A surface that sets acidic side chains beside a nonpolar patch poses a double problem: a binder has to cover the hydrocarbon without stranding charges away from water. The site studied here, on a septum formation inhibitor MinC C-terminal domain-containing protein from Alphaproteobacteria, was of this kind. The binder was an antibody Fv, numbered sequentially along each chain, with its residues marked heavy or light throughout. All structures and binding changes were computed, and none was checked by measurement.

Target sequence: MPGAAPHVEPHAHADANTLLIDQPVRSGQSVVFERGDITILGSVASGAEVMAGGSVHVYGTLRGRAIAGLAGNANARIFCSKLQAELLSIDGVYQTADDMPARILGKPVQAWLENDQMKISVLE

Starting binder: VH: QVQLVQSGSEVKKPGASVKVSCKASGYDITGSRISWVRQAPGQGLEWMGWIKFDSGRKKYGNNLQGRVTVTTDTSTATAYMEVRSLTSDDTAVYYCARMGYLGQEGLFEVWGQGTLVTVSS VL: DVVMTQSPLSLPVTLGQPASISCRSSQSFHLSFLRFFINWFQQRPGQSPRRLIYKISSRDSGVPDRFSGSGSGTTFTLKISRVEAEDVGIYYCMQELQNLITFGQGTKVEIK

Predicted structure:
């Protein structure tokens, strides 16, 4: 049910600035929400792009590009259920597929910044 | 009024250090990023580094990383830039600036007035 | 380091005429999100620099509409549709990929 979030605290992401996409983002599509977070209930295809002012949450396979923290928010994170991304970016710091170690590919992950350096860890 | 006010001009001898201050006022400094940019006489702009006020996260320009230190004092809303081991090639106007990036809505740009640092025997 | 190369370095212009400044980067900005990292600055004589354009083509607050930016890939252009006397100064392109900033060499615009 869109708009229903029974296990999410009201304003846990700092207000009503959250965009929920309840379908896959297909190749060639670009989803942009500069004011806040984006949540995708589905996969992000190769050649697709999701760009958020805040965090990006992909409940599916992330094959395309995820860009978080466009509003200068270095505390933004990227989450996905299965990492196969072409690119991850947080607050202007990015890694491409060539930069990602094989041990994290295909895994559920989170990405964040420490000292302006991207860290990616497997979610257990 | 949003302002960046820099310390006054300085004359230094080769081998000395200089520390330029940049005081911010008129906005919330949390998360604000201050860049330092210098301009030698008759030359273009050279980025030296940036620092975020609240976290102390920083990056430096490639050619200056060994001699430049940027810092902040959040209690006084002041950013600092220090250049050590000065040579005559370091004679320049030094600017601090808040530069918006990544298409941030409502974010403004502001530059300090510049601080002339002259390095001469 | 990403190198930004401007041309021309000196641009004498007649009042009321258009001016065009080119900037070429050593790295491609082919992806749409990379457009966020290209900016243009103006420095009038005796003044601090001022941002004119961000995200390749977005005018900053208070910038007259005679200024426009465009470009993709490795080539970016700043245009002034009709040069006014107050437009005298030096213009810089700037990139900030990976939060590392480099400026072009500058283009000095003068009234001839």
């Amino acid at each position: 049910m869109p708009g229903a979030a029974p296990h999410v605290e009201p304003h846990a992401h700092a207000d009503a600035n959250t965009l929920l996409i309840d379908q896959p983002v297909r190749s060639g599509q670009s989803v942009v929400f500069e004011r806040g977070d984006i949540t995708i209930l589905g996969s992000v295809a190769s050649g697709a792009e999701v760009m958020a002012g805040g965090s990006v949450h992909v409940y599916g396979t992330l094959r395309g590009r995820a860009i978080a923290g466009l509003a200068g928010n270095a505390n933004a994170r990227i989450f996905c259920s299965k990492l196969q991304a072409e690119l991850l970016s947080i607050d202007g710091v990015y890694q491409t597929a060539d930069d990602m170690p094989a041990r994290i590919l295909g895994k559920p992950v989170q990405a964040w910044l420490e000292n302006d350096q991207m860290k990616i860890s497997v979610l257990e | 009024q949003v302002q960046l006010v820099q310390s006054g001009s300085e004359v230094k001898k080769p081998g000395a250090s200089v520390k330029v201050s940049c005081k911010a006022s008129g906005y919330d400094i949390t998360g604000s990023r201050i860049s330092w940019v210098r301009q030698a006489p008759g030359q273009g702009l050279e980025w030296m580094g940036w620092i975020k006020f609240d976290s102390g996260r920083k990056k430096y320009g490639n050619n200056l990383q060994g001699r430049v230190t940027v810092t902040t004092d959040t209690s006084t809303a002041t950013a600092y830039m220090e250049v050590r081991s000065l040579t005559s090639d370091d004679t320049a106007v030094y600017y601090c600036a808040r530069m918006g990036y990544l298409g941030q809505e409502g974010l403004f740009e502001v530059w300090g007035q510049g601080t002339l640092v002259t390095v001469s025997s | 380091d990403v190198v930004m190369t401007q041309s021309p370095l000196s641009l004498p212009v007649t009042l009321g005429q258009p001016a065009s400044i080119s900037c070429r980067s050593s790295q491609s900005f082919h992806l749409s999100f990379l457009r966020f990292f290209i900016n243009w600055f103006q420095q009038r004589p005796g003044q601090s620099p001022r941002r004119l354009i961000y995200k390749i083509s977005s005018r900053d607050s208070g910038v007259p509409d005679r200024f426009s930016g465009s470009g993709s890939g490795t080539t970016f252009t700043l245009k002034i549709s009709r040069v006014e006397a107050e437009d005298v100064g030096i213009y810089y392109c700037m990139q900030e990929l990976q939060n590392l900033i480099t400026f072009g060499q500058g283009t000095k615009v003068e009234i001839k």

At the outset, light F33 lay against target M51, I67, L87, S89 and Y94, a largely nonpolar stretch of strands. Heavy R57 and K59 paired with loop aspartates, R57 with target D91 and D116, and K59 with D116. Each variant was made from, and compared with, the best design so far, called the template.

Variant 1 combined light S32->V and light F33->Y, and binding was predicted to go down. Light S32 had hydrogen-bonded to target E49, which a valine side chain cannot do, and tyrosine added a hydroxyl to the ring on the nonpolar patch. Either could have been costly, but no reliable pose emerged to tell them apart.

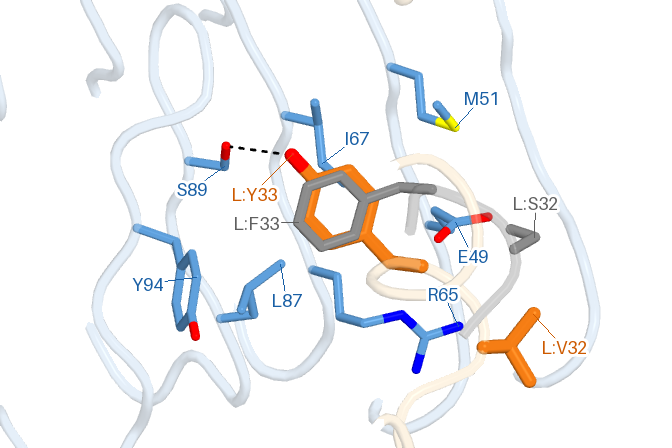
Light S32->V and F33->Y are shown near target E49, M51, I67 and Y94, with old side chains in gray, new ones in orange and target residues in blue. Throughout, dashed lines are the polar contacts of just the one model drawn; only those that persist from model to model count as bonds in the text.

Variant 2 carried heavy L102->R and heavy G103->D, which, according to the model, left binding about the same. In CDR-H3, arginine replaced leucine's packing against target L70 with a hydrogen bond to its backbone. The aspartate brought a like charge close to target E34, and heavy R57 lost its salt bridge to D91. Gains and losses may have cancelled, and the template was retained.

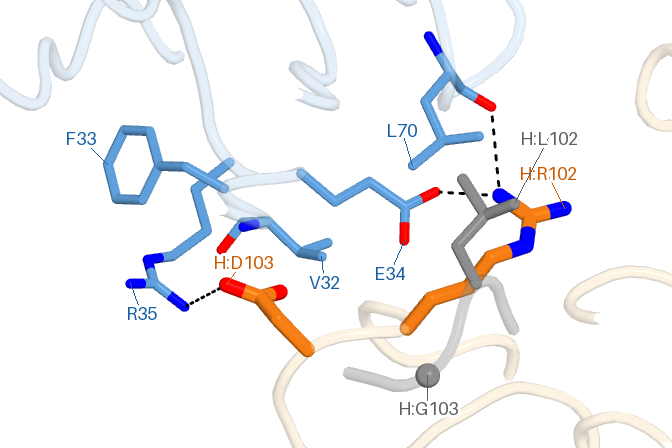
Heavy L102->R and G103->D are shown near target E34 and L70, with the old binder laid onto the new pose.

Variant 3, with heavy Q104->D, light L31->Y and light F33->M, had lower predicted affinity than the template. The original residues had rested on target A71, R65 and the nonpolar patch, respectively. Flexible methionine may have been a poor substitute for a flat ring, although the complex was too uncertain to single out any swap.

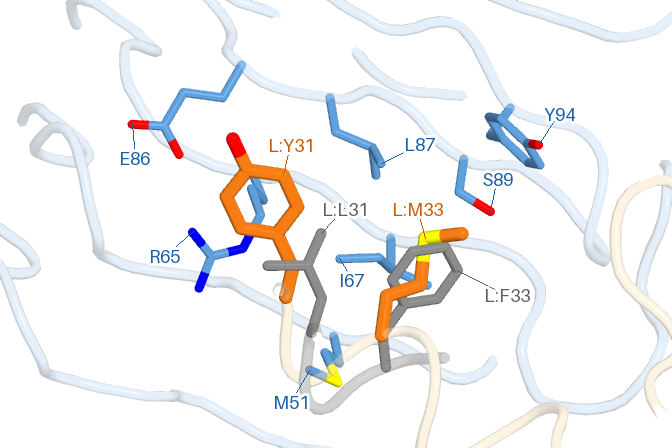
Light F33->M and L31->Y are shown with target M51, R65, I67, L87 and Y94.

In variant 4, heavy G31->N with heavy S55->T was predicted to be favorable for binding. The CDR-H1 asparagine only grazed target A71, and position 55 in CDR-H2 made no lasting contact before or after. Light L31, F36 and F37 even lost their packing against target R65, L70 and G92, respectively. The contacts did not explain the gain, but this variant became the template.

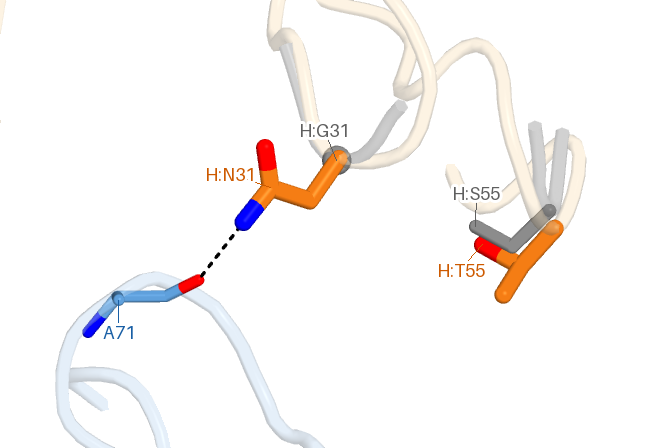
Heavy G31->N and S55->T are shown with target A71, with the old binder laid onto the new pose.

Variant 5 introduced heavy D28->N, heavy Q104->S and light F36->R, and outperformed the template in predicted binding. Where glutamine had leaned on target A71, the short serine hydrogen-bonded to E34 through both backbone and side chain. Light R36 preserved the contact with target M51, while heavy position 28 stayed off the interface. The new hydrogen bonds were a plausible contribution, as was a more positive charge facing an acidic site. All three swaps were carried forward.

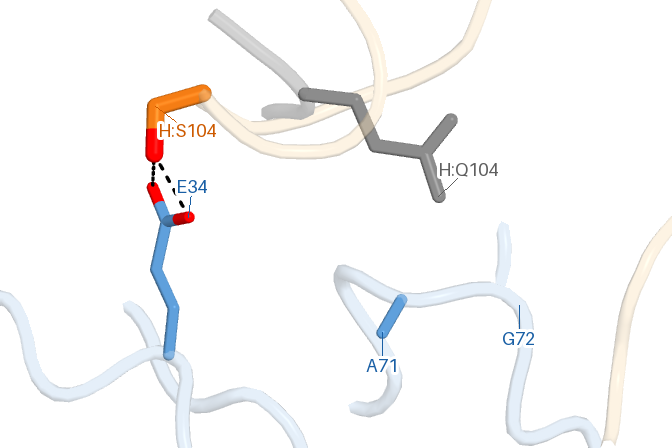
Heavy Q104->S is shown with target E34, A71 and G72.

When heavy N31->D, heavy W50->S and light R36->M were applied in variant 6, predicted binding fell sharply. Heavy N31 had by then settled against target G72, which aspartate merely brushed. Serine lost the tryptophan's faint contact with D116, and methionine still reached M51. Heavy R33 gained a salt bridge to D91 and heavy Y101 added contacts, but heavy K52 lost its bridge to D91 and R57 lost those to D91 and D116. The added negative charge and the missing tryptophan bulk may have unsettled this network.

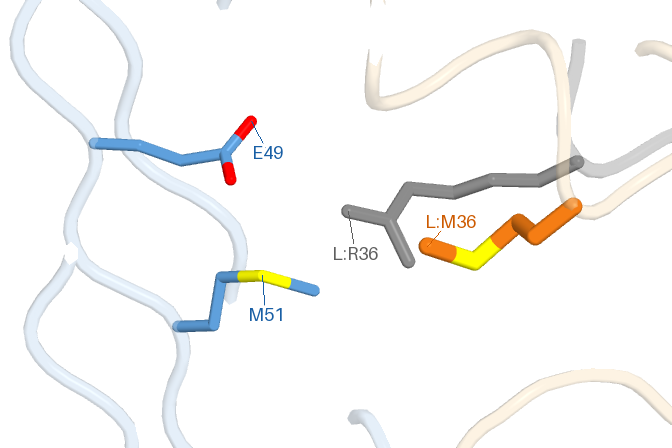
Light R36->M is shown with target E49 and M51.

The model indicated that heavy R57->W, light S32->A and light N99->G, together in variant 7, decreased binding. Tryptophan lay against target N73 and N75 in place of arginine's salt bridges. Alanine lost a marginal contact with R65, and glycine gave up the CDR-L3 asparagine's hydrogen bond to the D91 backbone. The binder shifted, and heavy K52 let go of target G72 and D91. New contacts, including a bridge from heavy K59 to D91, apparently did not compensate.

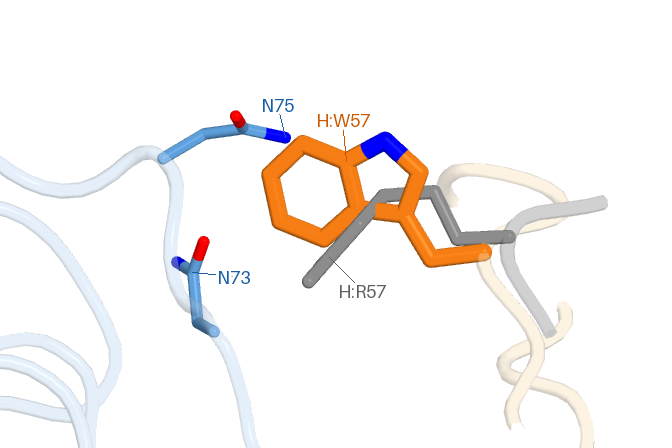
Heavy R57->W is shown with target N73 and N75, with the old binder laid onto the new pose.

Variant 8, bearing light L31->A and light L97->I, had much lower predicted affinity. Alanine no longer reached target T96, and isoleucine scarcely met Y94, which leucine had lain against. Light Q27 gained a hydrogen bond to Y94. The result suggested that shape mattered as well as hydrophobicity beside this ring, though the two swaps were not separated.

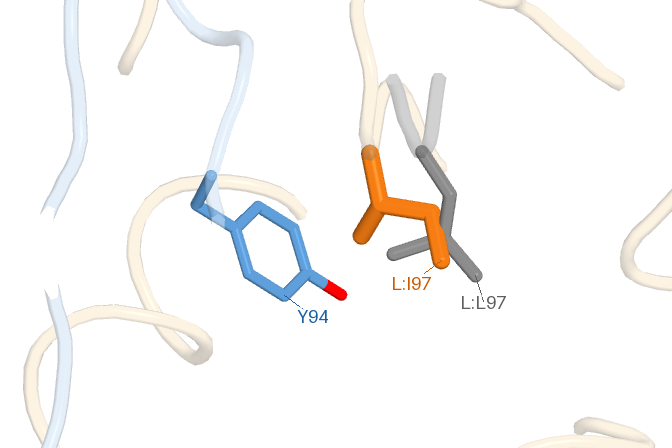
Light L97->I is shown with target Y94.

In variant 9, the set of heavy L102->I, light F33->I and light Q98->R was computed to be strongly unfavorable, and no dependable pose was found. Heavy L102 had contacted target L70, light F33 had covered I67, L87, S89 and Y94, and light Q98 had both touched Y94 and hydrogen-bonded to its backbone. Altering two partners of Y94 at once was a possible cause.

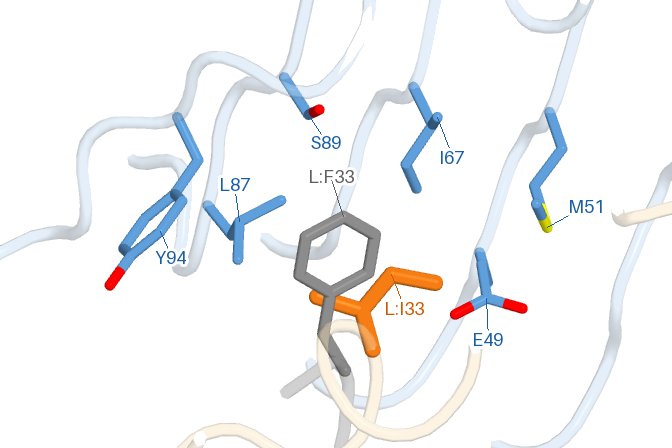
Light F33->I is shown with target I67, L87, S89 and Y94.

Variant 10 carried heavy L102->I, light L31->N and light F37->W, and fell short of the template in modelled binding. Isoleucine kept target L70 and added M51, and light S32 gained a hydrogen bond to R65. However, asparagine lost the contact with T96, and tryptophan lost the phenylalanine's slight touch on Y94. The larger ring may have fitted poorly within CDR-L1, but the contacts identified no single cause.

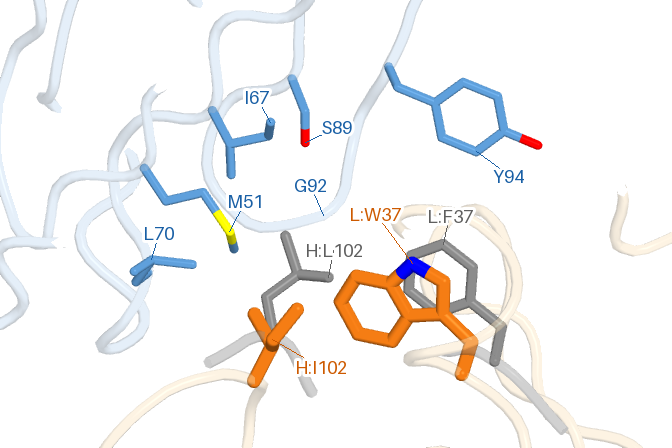
Heavy L102->I and light F37->W are shown with target M51, L70 and Y94.

With heavy N31->G and light L31->G applied in variant 11, binding was expected to drop. The glycines gave up contacts with target G72 and T96, respectively, although light S32 and the light F33 backbone gained hydrogen bonds to E49. Glycine removes packing surface and can loosen a loop, and either effect may have outweighed those bonds.

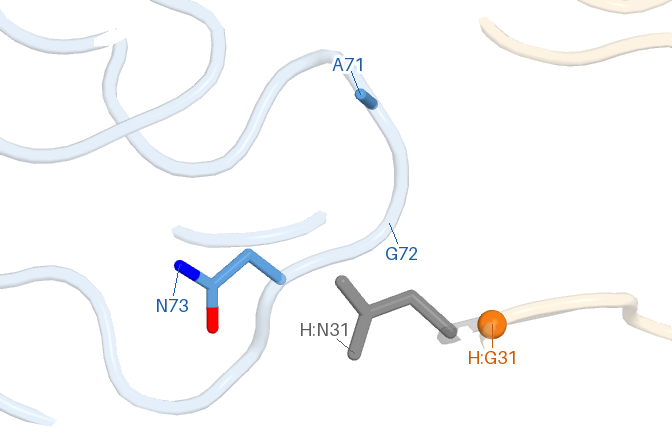
Heavy N31->G is shown with target A71, G72 and N73.

For variant 12, with light L34->S and light N99->D, the model indicated a large decrease in binding and could not place the binder reliably. Light L34 had lain against target Y94, while light N99 had touched G92 and hydrogen-bonded to the D91 backbone. Serine offered less nonpolar surface, and aspartate, lacking the amide's donor group, would probably have been repelled by D91.

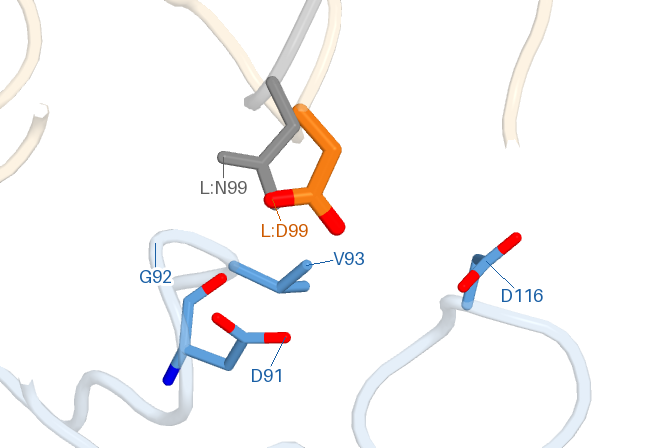
Light N99->D is shown with target D91, G92, V93 and D116.

Variant 13, containing heavy N31->F and heavy L102->G, was similar to the template in predicted affinity and was not adopted. Phenylalanine extended the contact from target G72 to A71 and N73, while glycine abandoned L70. Either the changes offset each other or neither mattered much.

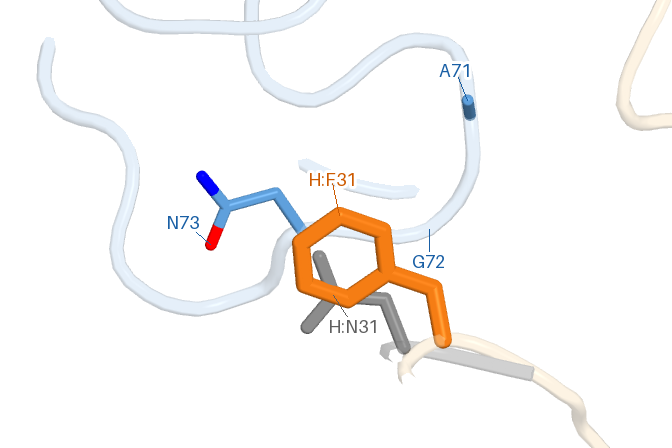
Heavy N31->F is shown with target A71, G72 and N73.

In variant 14, heavy K52->I, L102->W and S104->N were together predicted to be neutral for binding. Isoleucine lost the lysine's bonds to target G72 and D91, asparagine lost the serine's bonds to E34, and light R36 left M51. Tryptophan, meanwhile, spread across target I67, L70, D91 and G92. Its broader contact may have made up for the polar losses, but the template stayed unchanged.

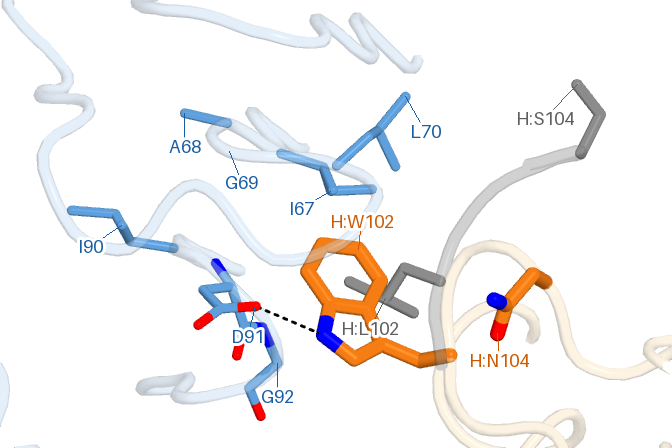
Heavy L102->W and S104->N are shown with target I67, L70, D91 and G92.

Variant 15 paired heavy F53->Y with light L31->N and exceeded the template in predicted binding. Neither ring at heavy 53 made steady contact with the target. Light 31 moved from target T96 to R65, and light S32 gained a hydrogen bond to that arginine. The same asparagine had accompanied a loss in variant 10, where it did not settle against R65, so its value may have depended on the other swaps. This variant became the template.

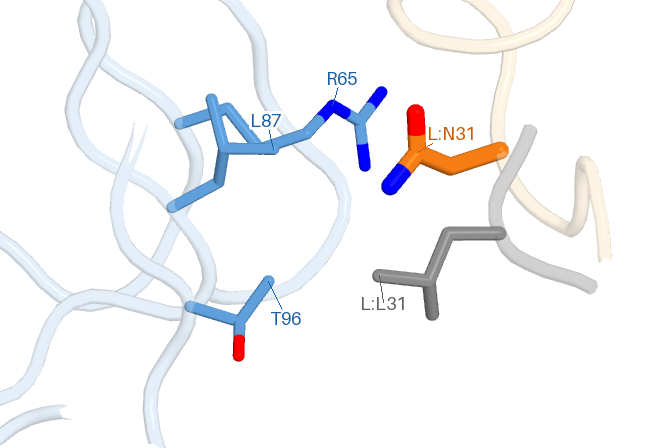
Light L31->N is shown with target R65, L87 and T96.

When light I56->L and light S58->E were applied in variant 16, predicted binding stayed roughly flat. Both CDR-L2 positions were away from the target before and after, which probably explained the tolerance. Light F33 lost contact with target Y94 and light R36 with M51, and the swaps were not kept.

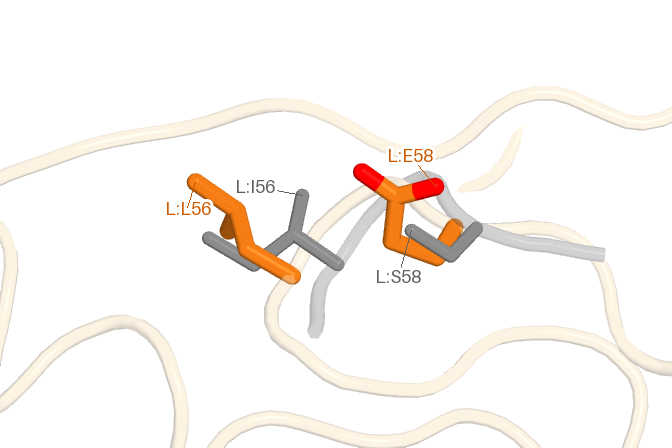
Light I56->L and S58->E are shown, with no target residue close enough to be drawn.

Variant 15 was therefore the best design overall, with a confidently modelled interface and far better predicted binding than the start. It carried heavy D28->N, G31->N, F53->Y, S55->T and Q104->S, together with light L31->N and F36->R.

Final binder: VH: QVQLVQSGSEVKKPGASVKVSCKASGYNITNSRISWVRQAPGQGLEWMGWIKYDTGRKKYGNNLQGRVTVTTDTSTATAYMEVRSLTSDDTAVYYCARMGYLGSEGLFEVWGQGTLVTVSS VL: DVVMTQSPLSLPVTLGQPASISCRSSQSFHNSFLRRFINWFQQRPGQSPRRLIYKISSRDSGVPDRFSGSGSGTTFTLKISRVEAEDVGIYYCMQELQNLITFGQGTKVEIK

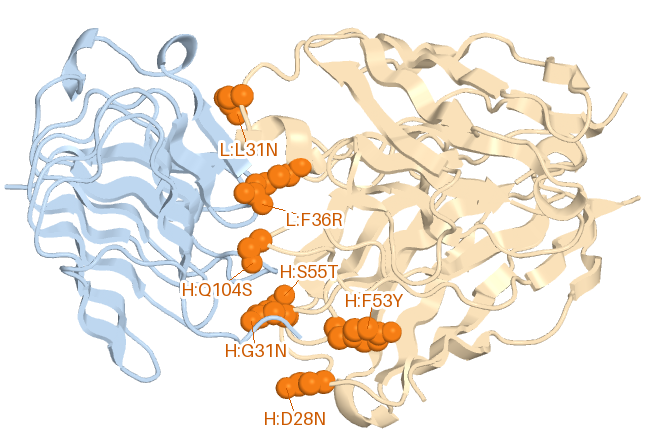
The whole final complex is shown with the target in pale blue, the binder in pale orange and side chains that differ from the start as orange spheres.

Because swaps always came in groups, the preferences of single positions remained inferences. On the strands, the predictions favored phenylalanine at light 33 over target I67, L87, S89 and Y94, with leucines at light 34 and 97 and glutamine at light 98 surrounding Y94. Beside this patch they favored polar partners: light N31 and S32 at target R65, and light R36, which in the final model touched M51 and formed a salt bridge with E49.

Around the loops, the predictions favored positive charge and hydrogen-bond donors: heavy R57 and K59 at the target aspartates, heavy Y101 and light N99 at D91 and G92, heavy K52 and N31 at G72, and heavy S104 at E34. Heavy 102 was more permissive, as variants with arginine, glycine or tryptophan held level, although both with isoleucine declined. The changes to avoid, on these predictions, were replacing light F33, trimming or reshaping the side chains around target Y94, removing the salt bridges of heavy R57, and adding acidic residues near the target's own, since no variant that did so improved.